Engineer: The target is the bacterial Fe-S cluster assembly protein SufE: MEETISRYKEDFDLFPTANDKLEYIFDLGKKHTTLPEEEKNDETFVEGCASAAWLVGKCKDGRLVLRGEGTSEMAKGMLTLLLDIFNNRTPDEILTFDPEKLHEMGVIELLSPVRQQSLEAFLNKVYAYAKRCKEKEIPNES

The starting antibody Fv, numbered sequentially along each chain, is: VH: EVKLEESGGGLVQPGGSMKLSCVASGFNDKLVFINWVRQSPEKGLEWVAEIRLWFDRGVTYYAESVKGRFTISSDKSKRSVYLQMNNLRAEDTGIYFCSLLQNGVWYWGQGTLVTVSS VL: QAVVTQESALTTSPGETVTLTCRSSTGFNPDIMELNWVQEKPDHLFTGLIGGTNYRVPGVPARFSGSLIGDKAALTITGAQTDDEAIYFCALFYLNQWVFGGGTKLTVL

Structure prediction before any mutation:
Amino acid sequence: MEETISRYKEDFDLFPTANDKLEYIFDLGKKHTTLPEEEKNDETFVEGCASAAWLVGKCKDGRLVLRGEGTSEMAKGMLTLLLDIFNNRTPDEILTFDPEKLHEMGVIELLSPVRQQSLEAFLNKVYAYAKRCKEKEIPNES
Amino acid sequence: EVKLEESGGGLVQPGGSMKLSCVASGFNDKLVFINWVRQSPEKGLEWVAEIRLWFDRGVTYYAESVKGRFTISSDKSKRSVYLQMNNLRAEDTGIYFCSLLQNGVWYWGQGTLVTVSS
Amino acid sequence: QAVVTQESALTTSPGETVTLTCRSSTGFNPDIMELNWVQEKPDHLFTGLIGGTNYRVPGVPARFSGSLIGDKAALTITGAQTDDEAIYFCALFYLNQWVFGGGTKLTVL
């Protein structure tokens, strides 16, 4: 997790202005993928996001596998970045992660208040999936 | 329910100092944006300072007109946010509101009057 | 710094639909900016109405809605009531700064 954050920090540090960093986030969103319609439901809905977003979490071989869909350009970019950090990690890695380390990339504070609150909503959903994966409440892929 | 109560306003001479307090309750430990906003007849509503609280950490931002003179801070154990105002000027006169933004809802206190006059 | 402009005053009648607008000198991009609406009633009673451009705060009457109209943010009151007479401010967030508009005084007669 921290190695991925460090690589993004290096990438963002190449951009001289706040607007250039934000445009890089939009470029990351070009890799954004969607969820099948049946996976967009009350269980996967991320409560508290400014725009509609869904996050699917499944436990596979002791690791949390995450997929998601956002509906705004910023959400698509941020989701791509956040999934790169959090996907395919153990529950213990996720549950012991200090979320303040996300600020090391130098872009979280550039987000509007509603977007920063969306980030917190995303983190809460990831933590809920990680806790269930550790307690085996989420079906393992068998 | 979020509740905000400002205090500490009053009369002060130019060049003086004053500390405002805001007791805030009913918000959760998630990310919250707490602001000081002042109102005057001459300038209307003017944003002064912001503290972003997540757990025990606070990141602060200031309007250009108050940088270097004002300091926003928090004390989680007292559920309080403070505005230390130094080197006060007549143009700092106004009603100072504590406001709290969380989950898209912007809560406001009743305000405390600050008068900077000789 | 951004300059945020609102109508200084508008007059409407009970039952009519009225739209207040808010324009920023920077333009408005909802992916990187946030615009909120706040109501002021006597004496200095501030209430948040709309957050994040179009989110109606719980407890705010359904007649209030936020939207984007071109490059402006808009607050629409559908079926105005006499107790909607107030001053309405928009507030813009961009790059760690907030800027308030001058406020629109709405008279309902």

Analyst: All structures and outcomes here come from computational predictions of the interface, not from measurements.

Engineer: Does the variant with heavy G104Q, light P30D and light M33E bind more tightly than the start?

Analyst: Yes, it is predicted to, and all three carry forward. Light Asp30 gains a salt bridge to target Arg115, which proline cannot make. Heavy Gln104 trades a backbone hydrogen bond to target Gln117 for packing against Val114, while light position 33 still only grazes target Ser112. No substitution can be credited alone.

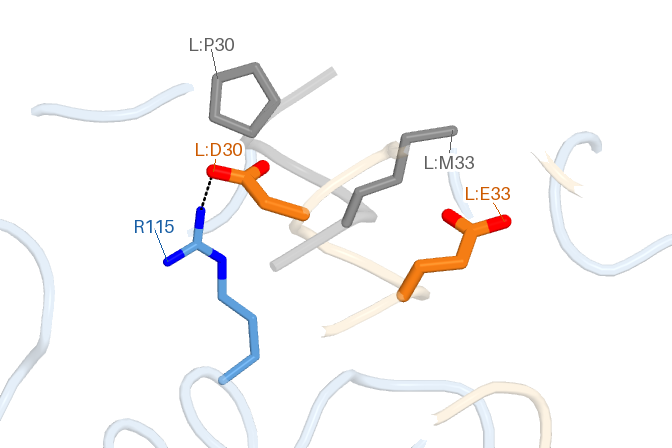
Light P30D and M33E with target Arg115, showing old side chains in gray, new ones in orange and target residues in blue. Only one of the repeated predictions is pictured each time, with dashes for its possible hydrogen bonds; the discussion ignores those that don't recur across predictions.

Engineer: Does adding heavy K30Q, heavy F33Y and light E34I outperform that design?

Analyst: No, it is predicted to underperform badly, with no reliable placement on the target. Heavy Phe33 and light Glu34 both pack against target Pro113 beforehand, so disturbing that patch may be responsible.

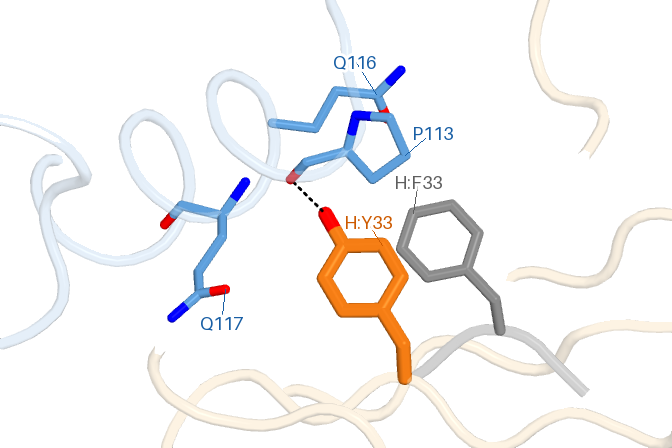
Heavy F33Y with target Pro113, Gln116 and Gln117.

Engineer: I'm tempted to drop the variant with heavy F55Y, heavy D56K and light D31S. Would I miss a better binder?

Analyst: No, predicted binding is about the same. Light Ser31 loses aspartate's salt bridge to target Arg115 and its packing against Met74. Heavy Tyr55 adds a hydrogen bond to target Asn124, perhaps compensating.

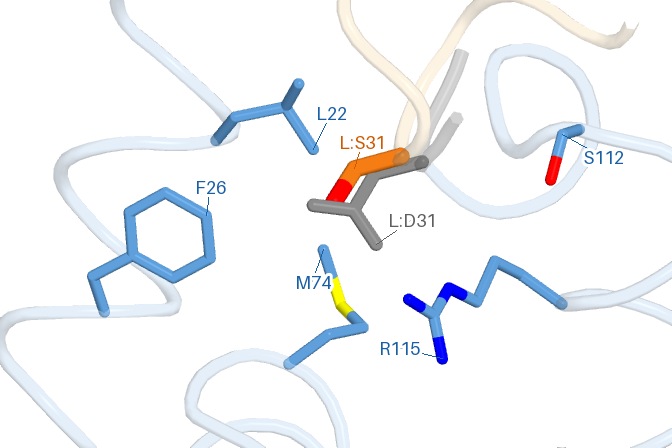
Light D31S with target Leu22, Phe26, Met74, Ser112 and Arg115.

Engineer: Do heavy L101F, light D30Q and light E34F tighten binding?

Analyst: No, modelled binding is essentially unchanged. Both phenylalanines preserve packing against target Pro113. Neutral light Gln30 gives up the salt bridge to target Arg115 but retains its backbone hydrogen bond to Ser112.

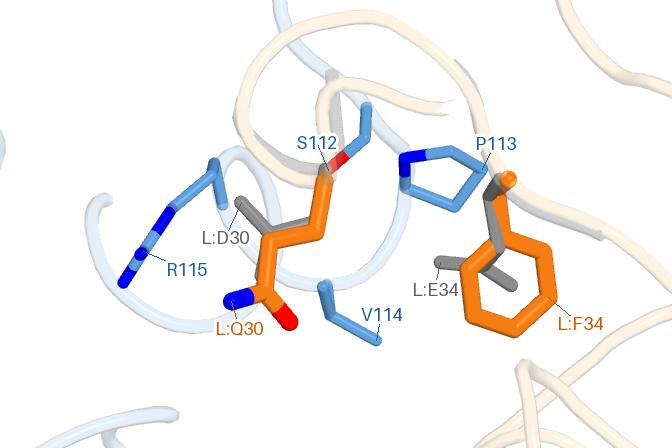
Light E34F and D30Q with target Ser112, Pro113, Val114 and Arg115.

Engineer: Does heavy D56K alone outperform the best design so far?

Analyst: No, they are predicted to perform alike. Neither side chain steadily contacts the target, which probably explains why reversing the charge matters little.

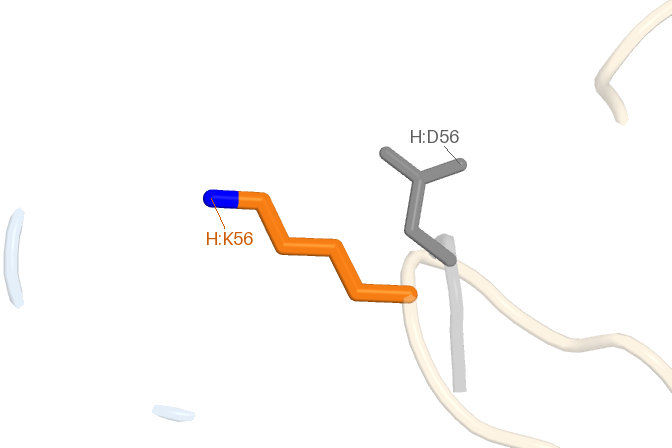
Heavy D56K, with no target residue close enough to draw.

Engineer: Would skipping heavy R52Q mean missing a better binder?

Analyst: Yes, keep it; predicted binding improves. Arginine's hydrogen bond to target Gln116 fades to a marginal contact, which doesn't explain the gain. The shorter side chain may let the loop resettle, as heavy Phe55 and Asp56 now reach target Glu100.

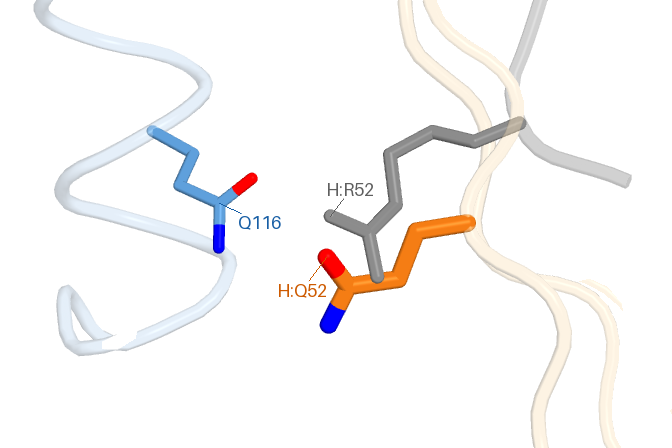
Heavy R52Q with target Gln116.

Engineer: With that carried forward, does heavy F55Y tighten binding?

Analyst: No, computed binding is essentially unchanged. Either ring lies against target Pro99 and Glu100, and the added hydroxyl finds no partner on the target.

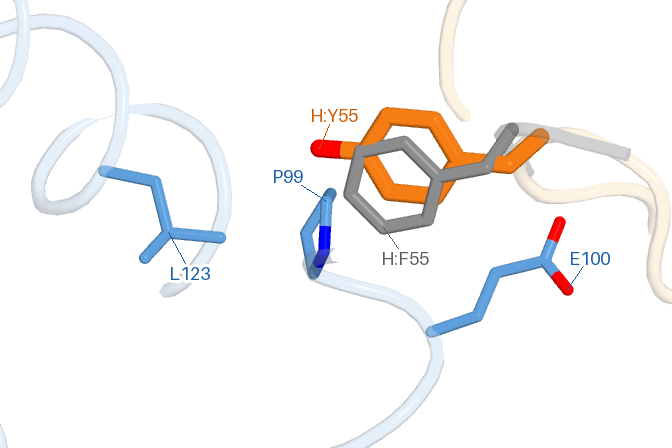
Heavy F55Y with target Pro99, Glu100 and Leu123.

Engineer: Does heavy F33V outperform the best design so far?

Analyst: No, it is predicted to fall far short. Phenylalanine rests against target Pro113 and Gln116, whereas valine makes no lasting contact. With these neighbors, it seems too short to reach.

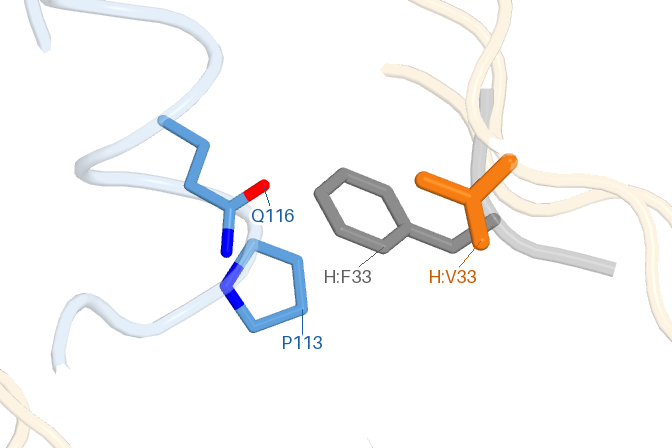
Heavy F33V with target Pro113 and Gln116.

Engineer: Would I lose a better binder by dropping light I32G?

Analyst: No, drop it; predicted binding declines sharply. Isoleucine covers Leu22 and Phe26 on a target helix. Glycine has no side chain and probably leaves that hydrophobic patch exposed.

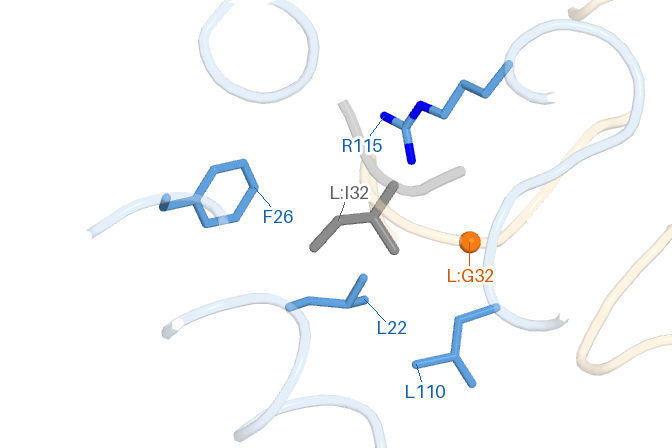
Light I32G with target Leu22, Phe26, Leu110 and Arg115.

Engineer: Does the variant with heavy L31F, F55W and R57L plus light E33F bind more tightly?

Analyst: No; predicted binding is weaker. The new heavy side chains all still pack, but target Glu120 loses its hydrogen bond to the backbone of heavy position 31 and its packing with heavy Lys30 and Trp54. Added bulk may shift the loops.

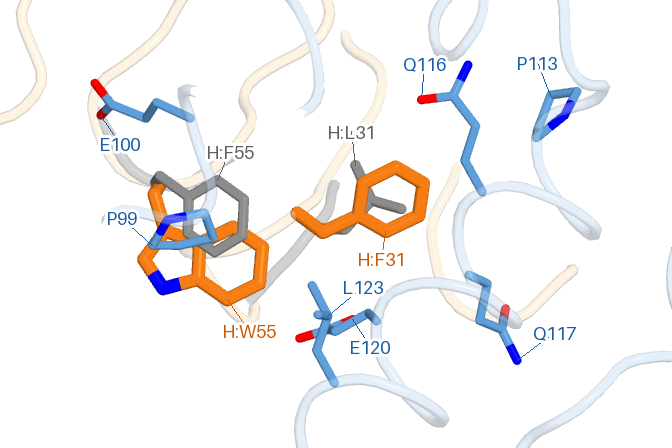
Heavy L31F and F55W with target Pro99, Glu100, Pro113, Gln116, Gln117, Glu120 and Leu123.

Engineer: Do heavy L31S and F33Y with light D30Q and I32D outperform the best design so far?

Analyst: No, the variant fares far worse in the prediction, and its binding position is uncertain. One plausible cause is light Asp32 bringing a charge to the hydrophobic target residues Leu22 and Phe26, though the other substitutions may contribute.

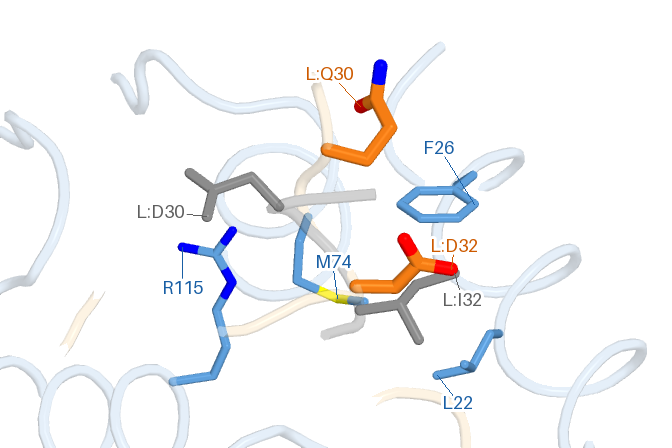
Light I32D and D30Q with target Leu22, Phe26, Met74 and Arg115.

Engineer: Suppose I drop heavy F55Q with light F93M, Y94F and N96S. Am I missing a better binder?

Analyst: No, expected binding declines steeply, and no trustworthy complex emerges. The variant removes the light Phe93 ring from target Ser112 and Pro113, the light Tyr94 hydroxyl near target Asn19, and the heavy Phe55 ring from target Pro99. Any of these could matter.

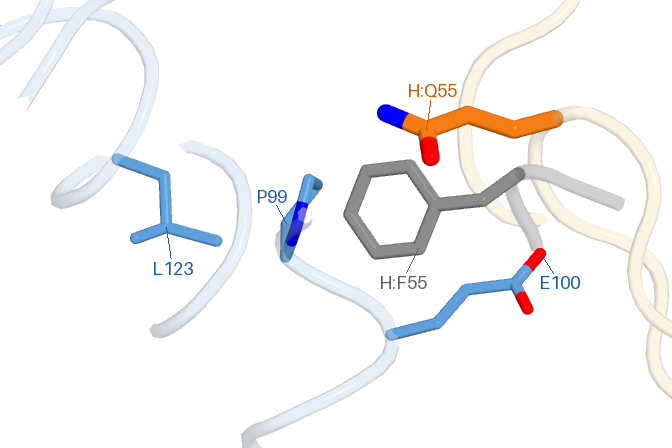
Heavy F55Q, laid onto the earlier design's pose, with target Pro99, Glu100 and Leu123.

Engineer: Do heavy D56N and L101P with light D31E and Y94W tighten binding?

Analyst: No; modelled binding is much weaker. Heavy Pro101 hardly reaches target Pro113, where leucine packs. Light Glu31 loses the salt bridge to target Arg115, light Trp94 the hydrogen bond to target Asn19, and heavy Asn56 the backbone bond to target Glu100. Their effects can't be separated.

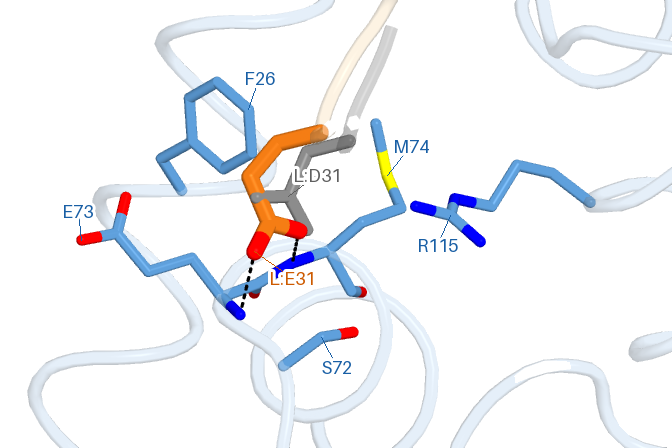
Light D31E with target Phe26, Ser72, Glu73, Met74 and Arg115.

Engineer: Does the variant with heavy D29S, L31V, F33V and F55Y outperform the best design so far?

Analyst: Yes, it is predicted to, and all four carry forward. Heavy Ser29 hydrogen-bonds to target Glu120, which aspartate may repel. Heavy Val31 packs across target Gln116, Gln117 and Glu120, and heavy Tyr55 exchanges target Glu100 for Leu123. Heavy Val33, so costly alone, now reaches target Pro113, suggesting that the accompanying substitutions reposition its loop.

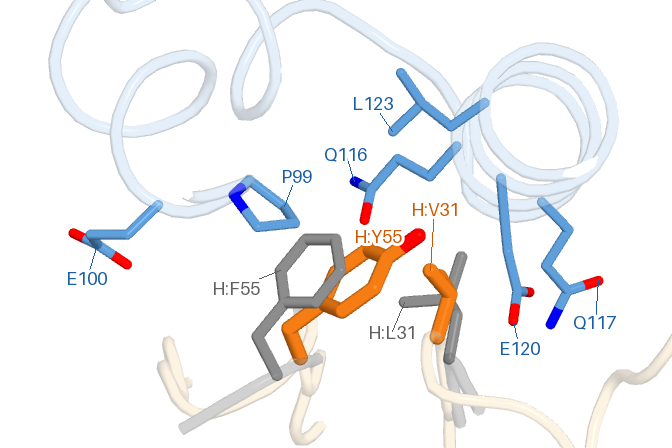
Heavy L31V and F55Y with target Pro99, Glu100, Gln116, Gln117, Glu120 and Leu123.

Engineer: Would leaving out heavy W54L and Y55F with light D31H cost me a better binder?

Analyst: No, predicted binding falls greatly, with no dependable docked arrangement. Heavy Trp54 nestles among target helix residues including Pro99, Leu102, Ile108, Leu119 and Leu123. Leucine may underfill that site, although this variant doesn't isolate it.

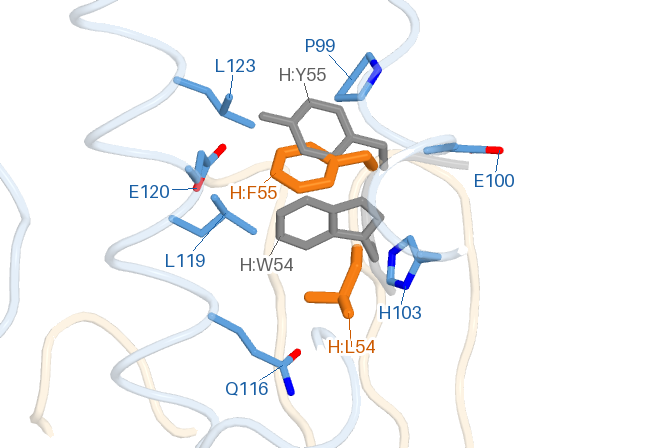
Heavy W54L and Y55F with target Pro99, Glu100, His103, Gln116, Leu119, Glu120 and Leu123.

Engineer: Do heavy Y55R and N103T with light F93P give tighter binding?

Analyst: No; computed binding is far weaker, and the structure is too uncertain to show new contacts. Losing the rings of heavy Tyr55, against target Pro99 and Leu123, and light Phe93, against target Pro113, may be the reason.

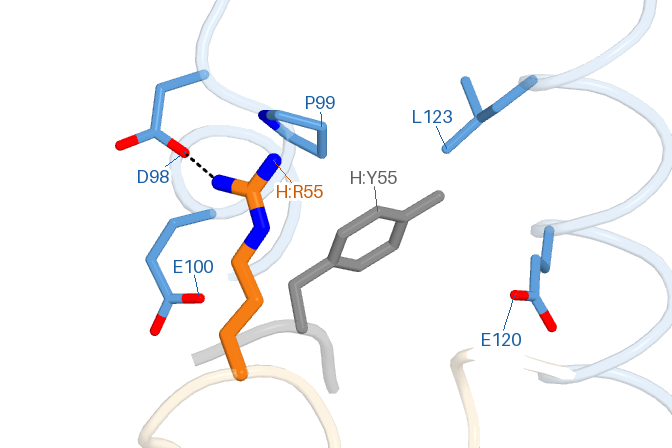
Heavy Y55R with target Asp98, Pro99, Glu100, Glu120 and Leu123.

Engineer: Which design is best overall?

Analyst: The one combining heavy D29S, L31V, F33V, R52Q, F55Y and G104Q with light P30D and M33E. It has a confidently modelled interface and is predicted to bind far better than the start: VH: EVKLEESGGGLVQPGGSMKLSCVASGFNSKVVVINWVRQSPEKGLEWVAEIQLWYDRGVTYYAESVKGRFTISSDKSKRSVYLQMNNLRAEDTGIYFCSLLQNQVWYWGQGTLVTVSS VL: QAVVTQESALTTSPGETVTLTCRSSTGFNDDIEELNWVQEKPDHLFTGLIGGTNYRVPGVPARFSGSLIGDKAALTITGAQTDDEAIYFCALFYLNQWVFGGGTKLTVL

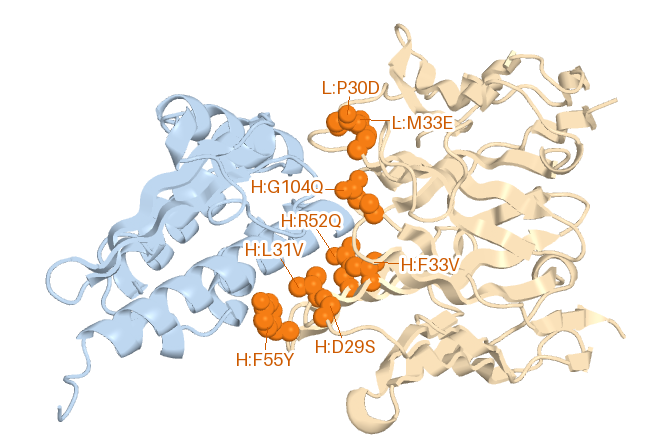
The whole final complex, with the target pale blue, the binder pale orange and side chains that differ from the start as orange spheres.

Engineer: What does this target want from a binder?

Analyst: The predictions favor hydrophobic cover in three places: heavy Trp54 and an aromatic at heavy 55 around target Pro99 and Leu123; light Ile32 against target Leu22; and light Phe93 with nonpolar heavy 33 and 101 around target Pro113.

They also favor polar partners nearby. Small heavy Ser29 and the backbone around compact heavy Val31 hydrogen-bond to target Glu120 and Gln117, heavy Gln52 meets target Gln116, and light Asp31 engages the target backbone at Glu73 and Met74.

They argue against glycine at light 32 and against shrinking heavy 33 on its own. Less certainly, since these appear only in combinations, they disfavor charge at light 32, tyrosine at heavy 33, leucine at heavy 54, and proline at heavy 101 or light 93.